The target is a DUF3010 domain-containing protein from Gammaproteobacteria.

Target sequence: MKICAVELRSNEAIVCLLSLKDGLFDLPQCRTQKFIMQDSLDNEQMRDFQFAFKKLLDDYKVERVVIRTRETRGKFAGSSVGFKLESAIQLIEGLEVDFMTNADIKQKLKRNPMGIDFRATGLRQFQEAAFTTGYAYLGKY

Starting binder sequence: QEEYEEKRSVLISPDGIIMIYTKPDSDGLVDAYIYSPKTKKEYPLRGTKEEAKELLKELEKEQ

Folding the sequences together gives this model.
């Protein structure tokens, strides 16, 4: 199963494509590491984001999106722009979207320790949270 | 062309053995590079993706 793991941070949707087959994690080449929203009050920019995100999924034959959740309230609540981007992804017609909480990720990593140095993946450092989310989601336990 | 090199595909075992590989050519062959962090040995090969995966799985057994 090929997934697109997503971390929503500030005005960015950070992505990492990942699949698990035969006990091996495959990180396919991907042309896009993140999407940046300049003005979320611009309807055309929001539609362009949704279209570009869907096109990425279609071009790479992604089966499912997995989004790392953020708090909606309190000192550490996620940004409002991030929640708008999350909604735009959820509303893509026909798309399967799942969520991973920080607790879900921690529990999965406790049961499936990651024995790899992230630097060896070749991913950009800002993609680490998205990668970790996808790794935890795909883990057997 | 650092962006192009960063966009190569990567296959990773949970134990941290890494294979970096190219798109298949017209004959279905990839250039693959496998690294075992425990032994610090490198294994370049040219073959099918499945042939390279078989070597990676053999290296897992030796760890």
């Amino acid at each position: 199963m090929k997934i697109c793991a997503v971390e929503l941070r500030s005005n960015e949707a950070i992505v990492c494509l990942l699949s698990l087959k035969d006990g091996l994690f495959d990180l396919p080449q991907c042309r896009t590491q993140k999407f940046i929203m300049q003005d979320s009050l611009d309807n055309e920019q929001m539609r362009d984001f949704q279209f570009a995100f869907k096109k990425l999924l279609d071009d790479y034959k992604v089966e499912r999106v997995v989004i790392r959740t953020r708090e909606t309230r309190g000192k550490f609540a996620g940004s409002s722009v991030g929640f708008k981007l999350e909604s735009a992804i959820q509303l893509i017609e026909g798309l399967e979207v799942d969520f991973m909480t920080n607790a879900d990720i921690k529990q999965k990593l406790k049961r499936n320790p990651m024995g790899i140095d992230f630097r060896a993946t070749g991913l950009r450092q800002f993609q680490e949270a998205a990668f970790t989310t996808g790794y935890a989601y795909l883990g057997k336990y | 062309q650092e962006e192009y090199e960063e966009k190569r595909s990567v296959l990773i075992s949970p134990d941290g053995i890494i294979m970096i590989y190219t798109k298949p050519d017209s004959d279905g062959l990839v250039d693959a590079y496998i690294y075992s962090p425990k032994t610090k040995k490198e294994y370049p090969l040219r073959g099918t993706k499945e042939e390279a995966k078989e070597l990676l799985k053999e290296l897992e057994k030796e760890q």

Every structure here, and every gain or loss in binding, is computed rather than measured.

## Step 1

Does the binder bind the target better with R8V and S13F?

Prediction: No, worse, so the starting design remains the parent. Binder Arg8 and Ser13 only graze target Gln29 and Leu24, respectively. A bulky ring at position 13 may be hard to accommodate, but the variant cannot be placed reliably on the target, leaving the cause open.

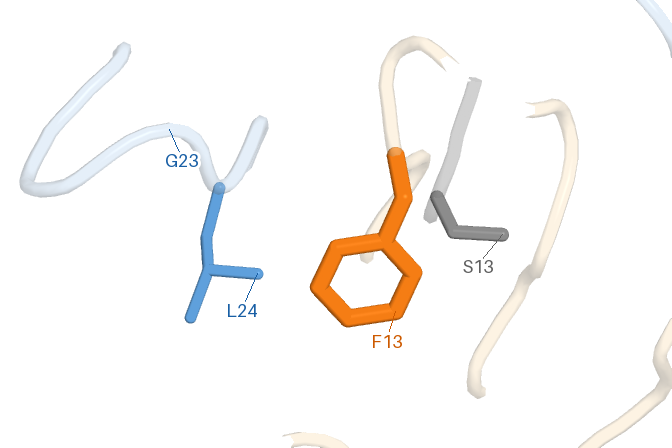
S13F near target Gly23 and Leu24, with the old side chain gray, the new one orange and target residues blue. The close-ups each come from a single predicted structure, whose polar contacts are dashed; the text goes by what most predictions agree on, which may be fewer bonds.

## Step 2

Do M19Q and E60L make this a weaker binder?

Prediction: Yes, it is modelled as weaker, and both changes are dropped. Binder Met19 has no stable target contact, and Glu60 merely brushes target Leu24. The variant's position is uncertain, and these sparse contacts do not explain the loss.

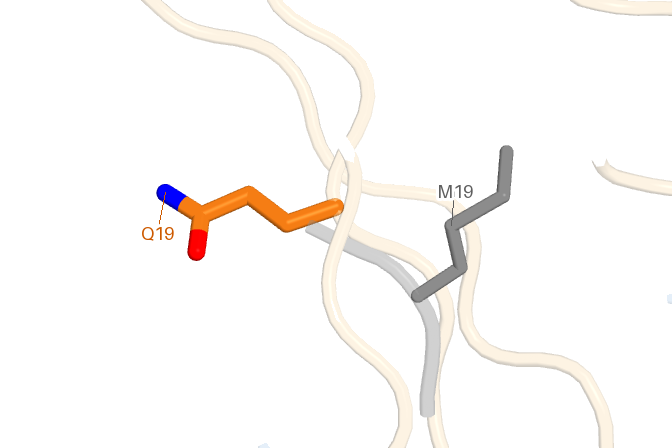
M19Q, overlaid on the parent's pose, with no target residue near enough to draw.

## Step 3

How do K7G and P37E affect recognition of the target?

Prediction: Recognition is expected to improve, and this variant becomes the parent. Binder Gly7 gives up most of the contact Lys7 makes with target Gln29, while Glu37, in a loop, rests against target Ile116, where proline has no lasting contact.

Elsewhere, binder Ile12 meets target Phe131, binder Pro14 meets target Phe25, and binder Lys57 hydrogen-bonds to the backbone of target Asp22. More flexible loops may let the binder settle closer, though neither change is tested alone.

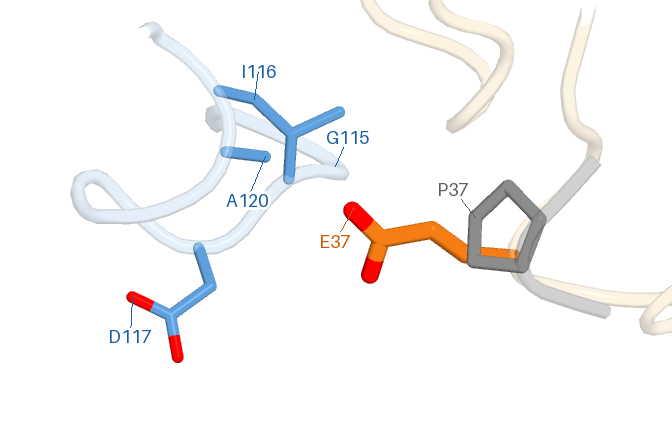
P37E beside target Gly115, Ile116, Asp117 and Ala120.

## Step 4

What do I12V and E37H do to complex formation?

Prediction: It is predicted to be strongly disfavoured, and the parent stays. Ile12, on the binder's first strand, pairs its backbone with target Phe25 and nestles among target Leu27, Ile116, Thr121 and Phe131. Valine, one carbon smaller, may underfill this largely hydrophobic site. However, binder Glu37, which touches target Ile116, is also replaced, and no dependable model of the complex emerges.

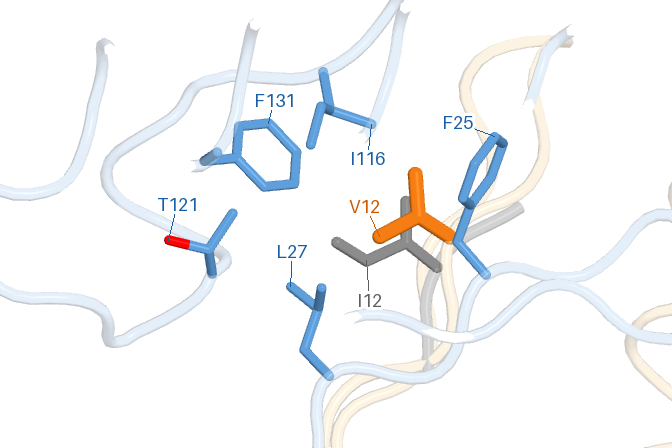
I12V among target Phe25, Leu27, Ile116, Thr121 and Phe131.

## Step 5

Might the variant with R8P and I12K bind more poorly?

Prediction: Yes, much poorer binding is expected, and neither change is kept. Binder Lys12 would bring a charge into the hydrophobic site that isoleucine fills. Proline restricts the backbone at position 8, where arginine lightly touches target Gln29. Either could be costly, but the new contacts are unresolved.

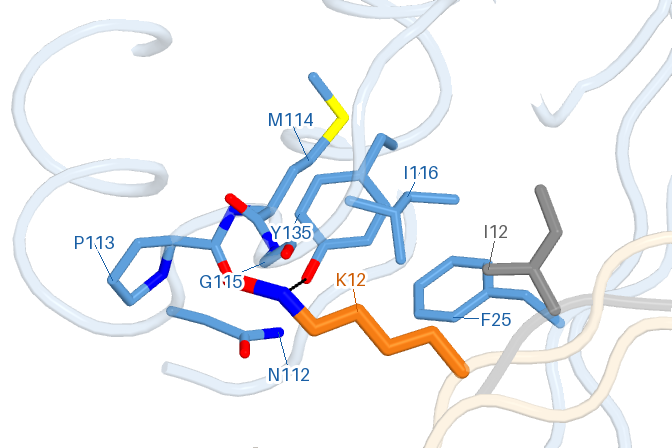
I12K with target Phe25, Ile116, Tyr135 and their neighbours.

## Step 6

Consider S13T with L56S. Does the pair raise, lower or preserve binding?

Prediction: It sharply lowers computed binding, so the parent stands. Leu56, on the binder's helix, lies against target Leu24, while binder Ser13 only skims target Leu24 and Ile116. A small polar serine at position 56 plausibly removes hydrophobic cover, although the variant has no trustworthy placement to confirm this.

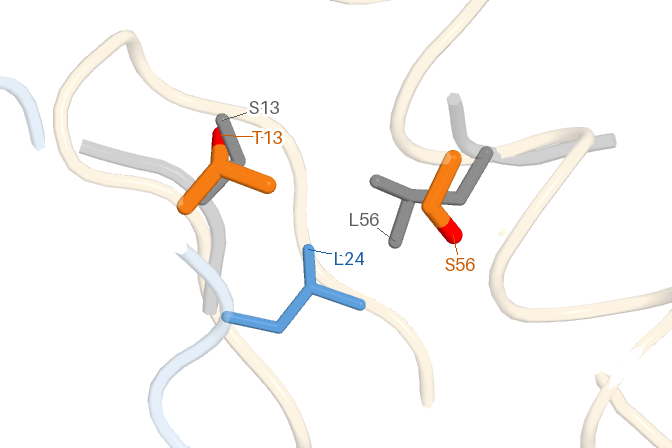
S13T and L56S around target Leu24.

## Step 7

Does the binder bind better with I20F and T22S?

Prediction: Yes, better binding is predicted, and both changes carry forward. On the binder's second strand, Ile20 makes no consistent target contact, whereas the larger Phe20 just reaches target Ala120 and Thr121. Position 22 has no settled contact as either residue. Binder Val10 meanwhile loses its packing against target Leu27 and Thr121, so the contacts explain the gain only weakly.

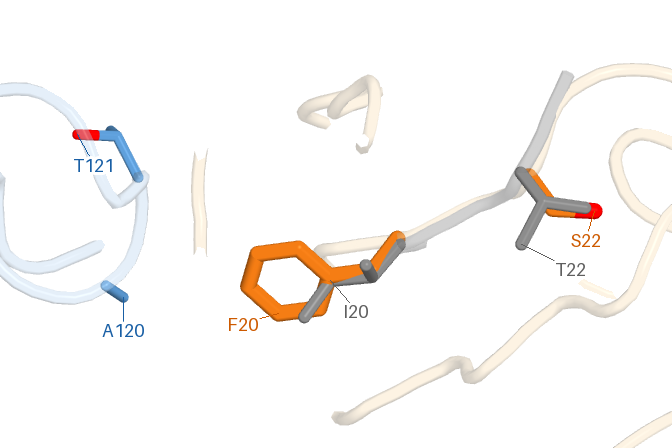
I20F and T22S with target Ala120 and Thr121.

## Step 8

Do V10L and K57L weaken the binder?

Prediction: No, it is modelled as stronger and becomes the parent. Binder Leu10 keeps valine's backbone hydrogen bond to target Leu27, and its longer side chain now fits against target Leu27, Thr121 and Leu123, a mostly nonpolar patch that suits leucine.

On the binder's helix, Leu57 retains lysine's contact with target Leu24 but loses its hydrogen bond to the backbone of target Asp22. Binder Lys53 gains a salt bridge to that aspartate. Fuller packing is a likely benefit, but both changes may contribute.

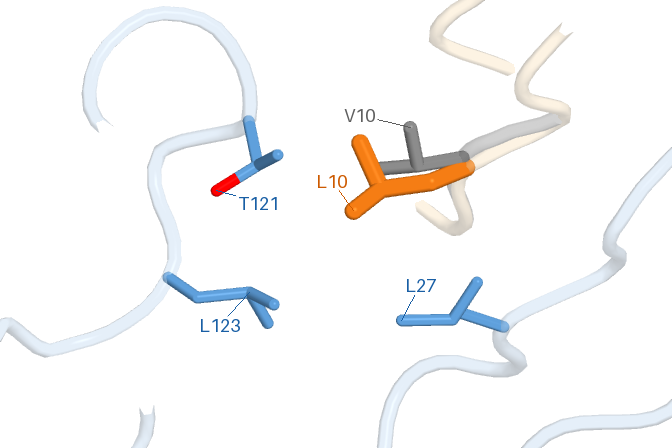
V10L beside target Leu27, Thr121 and Leu123.

## Step 9

How does complex formation respond to L11V and L56A?

Prediction: It is predicted to be heavily disfavoured, and the parent is retained. Binder Leu11 and Leu56 both lean on target Leu24, with Leu11 also meeting target Asp26. Shortening both probably leaves Leu24 poorly covered, though no reliable bound arrangement is found.

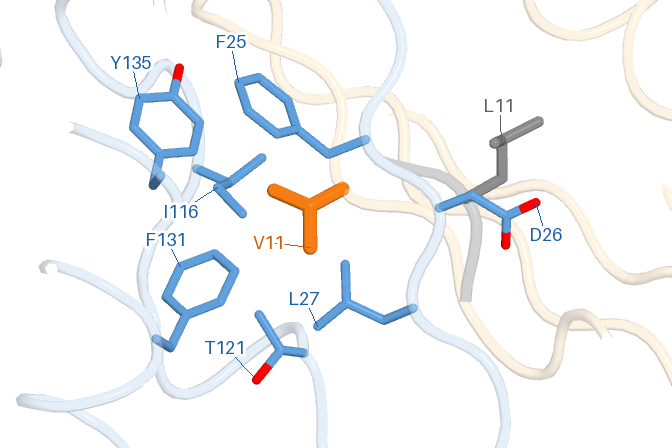
L11V, overlaid on the parent's pose, with target residues including Phe25, Asp26 and Leu27.

## Step 10

Might L10K with P14E bind the target more poorly?

Prediction: Yes, far poorer binding is expected, and the pair is discarded. Binder Lys10 keeps leucine's contacts and adds target Gly122. Binder Glu14 keeps proline's contact with target Phe25 and its backbone bond to Gly115, adding a hydrogen bond to Asn112. The contacts alone do not explain the loss, but placing charges against nonpolar surfaces may cost more than the additions return.

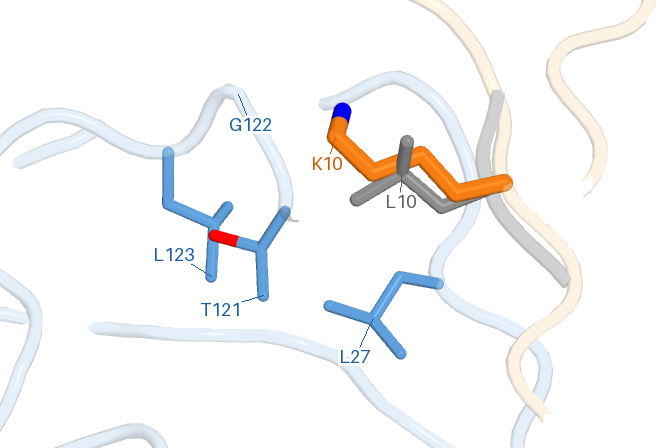
L10K with target Leu27, Thr121, Gly122 and Leu123.

## Step 11

Consider E2L with P14Y. Is binding raised, lowered or preserved?

Prediction: Computed binding is greatly lowered, leaving the parent in place. Binder position 2 has no persistent target contact before or after. Binder Tyr14 still meets target Phe25 and reaches Asn112 and Tyr135, but the backbone hydrogen bond to target Gly115 disappears. The large ring may push this loop out of alignment.

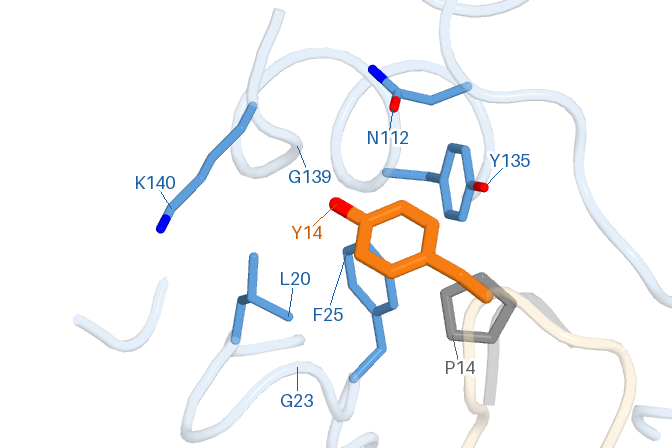
P14Y among target residues including Phe25, Asn112 and Tyr135.

## Step 12

Does the binder bind better with E5H and L10Y?

Prediction: No, it is predicted to bind much worse, and the parent stays. Binder position 5 grazes target Gln29 either way. Binder Tyr10 holds on to target Leu27 and Thr121 and hydrogen-bonds to the latter's backbone, but trades Leu123 for Gly122. Binder Phe20 also loses its contact with target Thr121, suggesting that tyrosine crowds the patch.

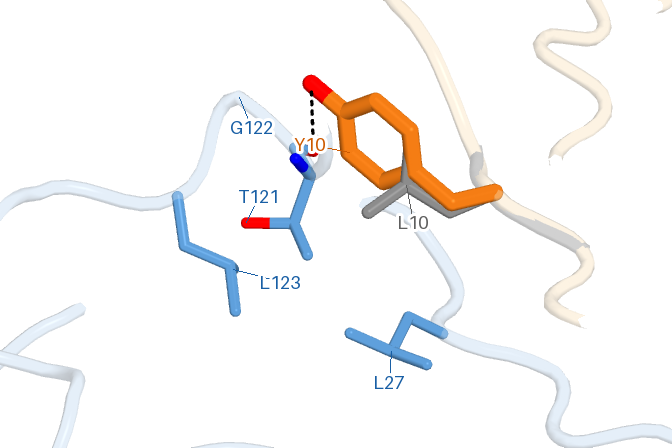
L10Y beside target Leu27, Thr121, Gly122 and Leu123.

## Step 13

Is the binder weaker with L10V and L11V?

Prediction: Yes, it is modelled as far weaker, so both leucines remain. Binder Val10 keeps the backbone bond to target Leu27 but loses side-chain contact with Leu27, Thr121 and Leu123. Binder Val11 still touches target Leu24 and Asp26, while the salt bridge from binder Lys53 to target Asp22 breaks. Strand pairing seems to need support from the side chains.

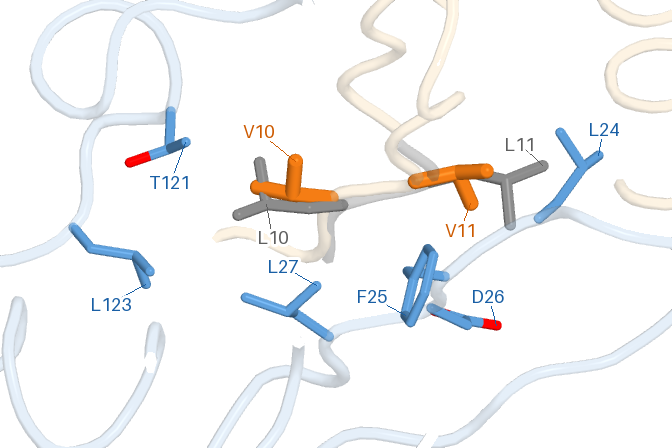
L10V and L11V with target Leu24 through Leu27, Thr121 and Leu123.

## Step 14

What effect do S9N and P14N have on complex formation?

Prediction: It is predicted to be disfavoured, and neither change is adopted. Like serine, binder Asn9 touches target Pro28 and bonds to the backbone of Gln29. Binder Asn14 keeps the backbone bond to target Gly115 but exchanges packing against Phe25 for hydrogen bonds to Asn112 and Tyr135. Binder Glu5 also gains contact and a hydrogen bond with target Tyr60. These polar additions may not make up for proline's rigid, nonpolar ring.

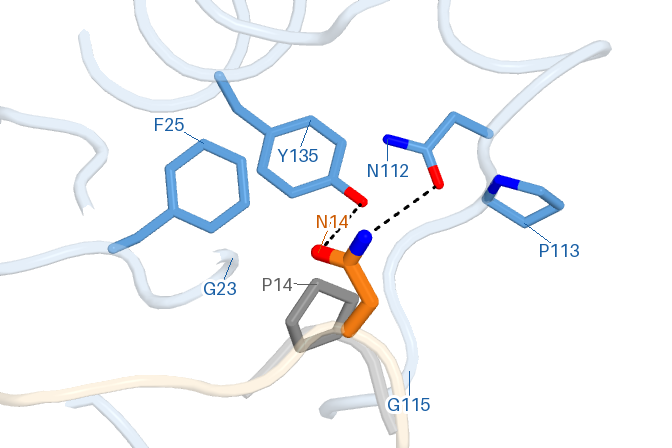
P14N with nearby target residues including Phe25, Asn112, Gly115 and Tyr135.

## Step 15

Might the variant with L11V and I18L bind more poorly?

Prediction: Yes, poorer binding is expected, and the parent holds. Binder Leu18 extends isoleucine's contact with target Thr121 to Ile116 and Ala120, and binder Val11 still meets target Leu24 and Asp26. Yet binder Leu10 loses target Leu123, and binder Lys53 loses its bridge to target Asp22. These indirect losses may outweigh the local gain.

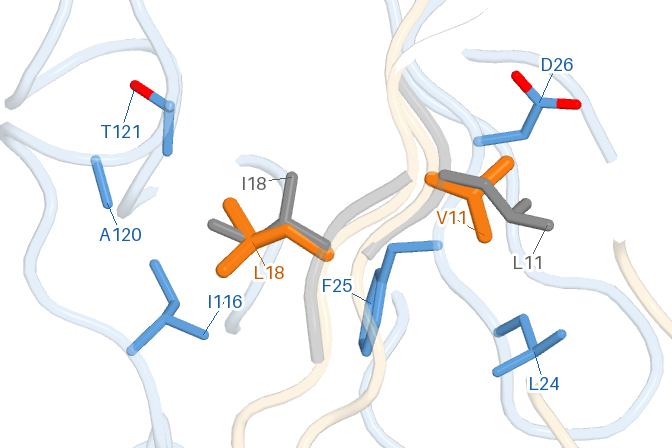
L11V and I18L with target Leu24 through Asp26, Ile116, Ala120 and Thr121.

## Step 16

Consider L10V with P14L. Do they raise, lower or preserve binding?

Prediction: They lower modelled binding steeply and are not kept. Binder Val10 retains target Leu27 but loses Thr121 and Leu123. Binder Leu14 touches target Phe25 and Tyr135 without proline's backbone bond to Gly115. The whole binder shifts, with its Ile12 trading target Phe131 for Thr121 and its Phe20 leaving Thr121. Either change could be responsible.

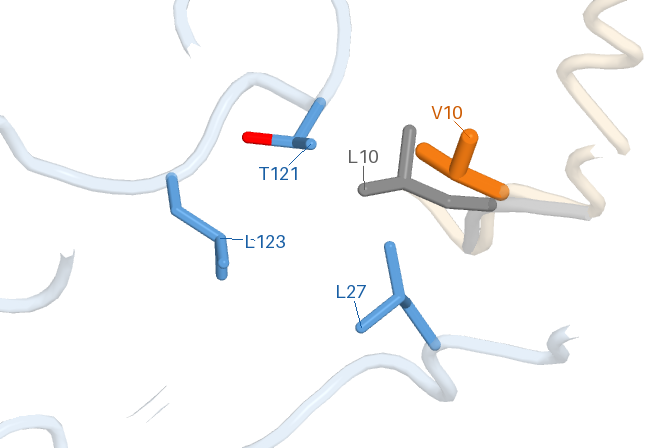
L10V near target Leu27, Thr121 and Leu123.

## Step 17

Is binding better with L11V and P14A?

Prediction: No, it is computed to be far worse, and the parent is unchanged. Binder Ala14 preserves the backbone bond to target Gly115 but no longer reaches Phe25. Binder Val11 keeps leucine's partners, yet binder Leu10 loses target Leu123, and binder Lys53 switches its salt bridge from target Asp22 to Asp26. Thinner hydrophobic packing is a plausible cause.

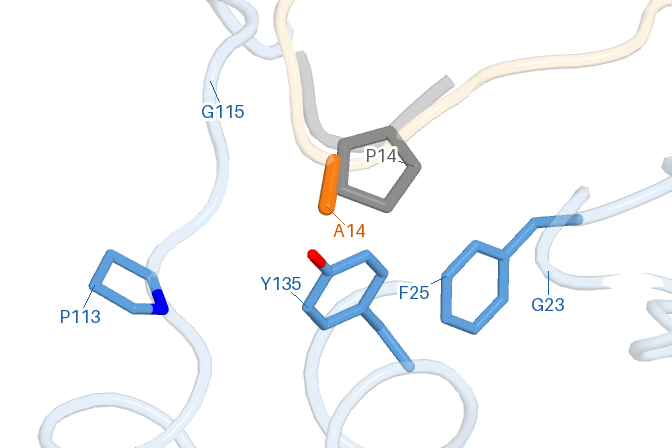
P14A with target Gly23, Phe25, Pro113, Gly115 and Tyr135.

## Step 18

Do Y4D and L10A make a weaker binder?

Prediction: Yes, a weaker one is predicted, so the parent stays. Binder Asp4 loses tyrosine's faint contacts with target Gln29 and Arg31. Binder Ala10 keeps only the backbone bond to target Leu27, while binder Ile12 picks up target Thr121. Vacating leucine's patch probably hurts, although the drop is smaller than for the pairs containing L10V, so size at position 10 cannot be the whole explanation.

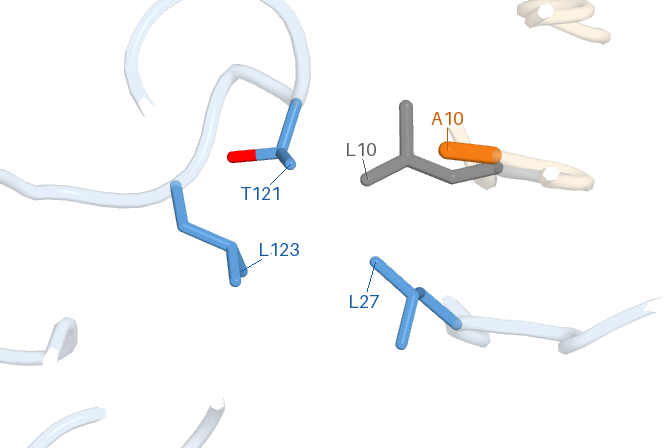
L10A beside target Leu27, Thr121 and Leu123.

## Step 19

How do L10I and L11V affect recognition of the target?

Prediction: Recognition is expected to suffer greatly, and the parent is kept. Binder Ile10 retains the backbone bond to target Leu27 and touches Thr121 and Leu123, but no longer packs against Leu27. Binder Val11 still meets target Leu24 and Asp26, while binder Lys53 moves its bridge from target Asp22 to Asp26. Both new side chains branch close to the backbone, a shape that may fit less well than leucine's.

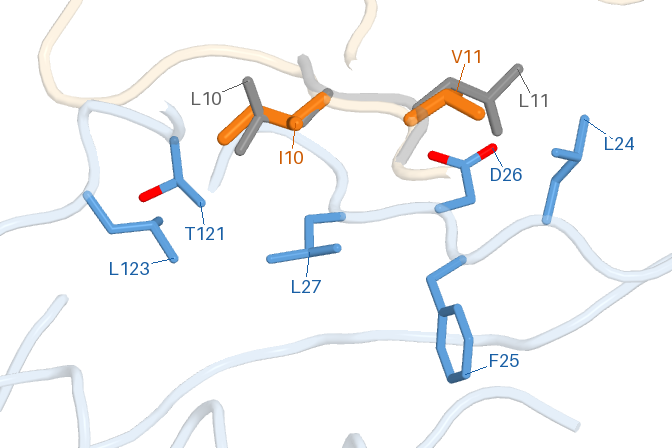
L10I and L11V with target Leu24 through Leu27, Thr121 and Leu123.

## The resulting design

The best design is the parent made in step 8, carrying K7G, V10L, I20F, T22S, P37E and K57L. It is predicted to bind far better than the starting design, with a confidently modelled interface.

Final binder sequence: QEEYEEGRSLLISPDGIIMFYSKPDSDGLVDAYIYSEKTKKEYPLRGTKEEAKELLLELEKEQ

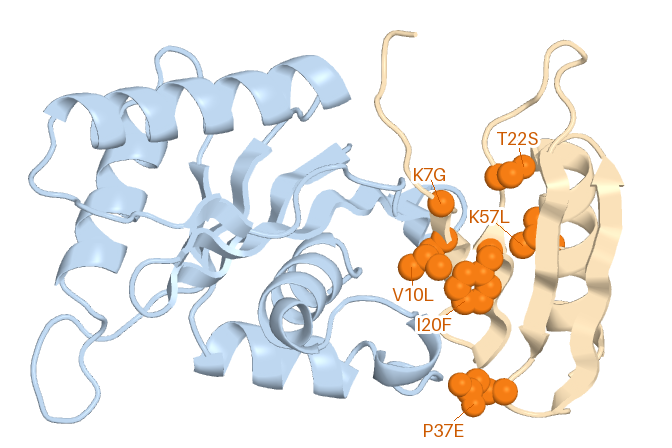
The final complex, with the target pale blue, the binder pale orange and side chains that differ from the start as orange spheres.

## What the target wants

The predictions favour a binder strand that pairs with the backbone of target Phe25 and Leu27 and carries well-fitted hydrophobic side chains. Binder Leu10 covers target Leu27, Thr121 and Leu123, binder Leu11 meets target Leu24 and Asp26, and binder Ile12 sits against target Ile116 and Phe131. Just beyond the strand, binder Pro14 combines packing against target Phe25 with a backbone bond to Gly115.

Around this core, the favoured design sets helix residues Leu56 and Leu57 against target Leu24, and second-strand residues Ile18 and Phe20 against target Thr121. Polar support comes from binder Ser9 at the backbone of target Gln29, binder Tyr21 and Lys49 at target Asp26, and binder Lys53 at target Asp22.

The predictions argue against charges at binder positions 10, 12 and 14, smaller side chains at 10, 11, 12 and 56, tyrosine or isoleucine at 10, and replacing Pro14, even when new hydrogen bonds appear. Because the changes all come in pairs, each single-position preference remains an inference.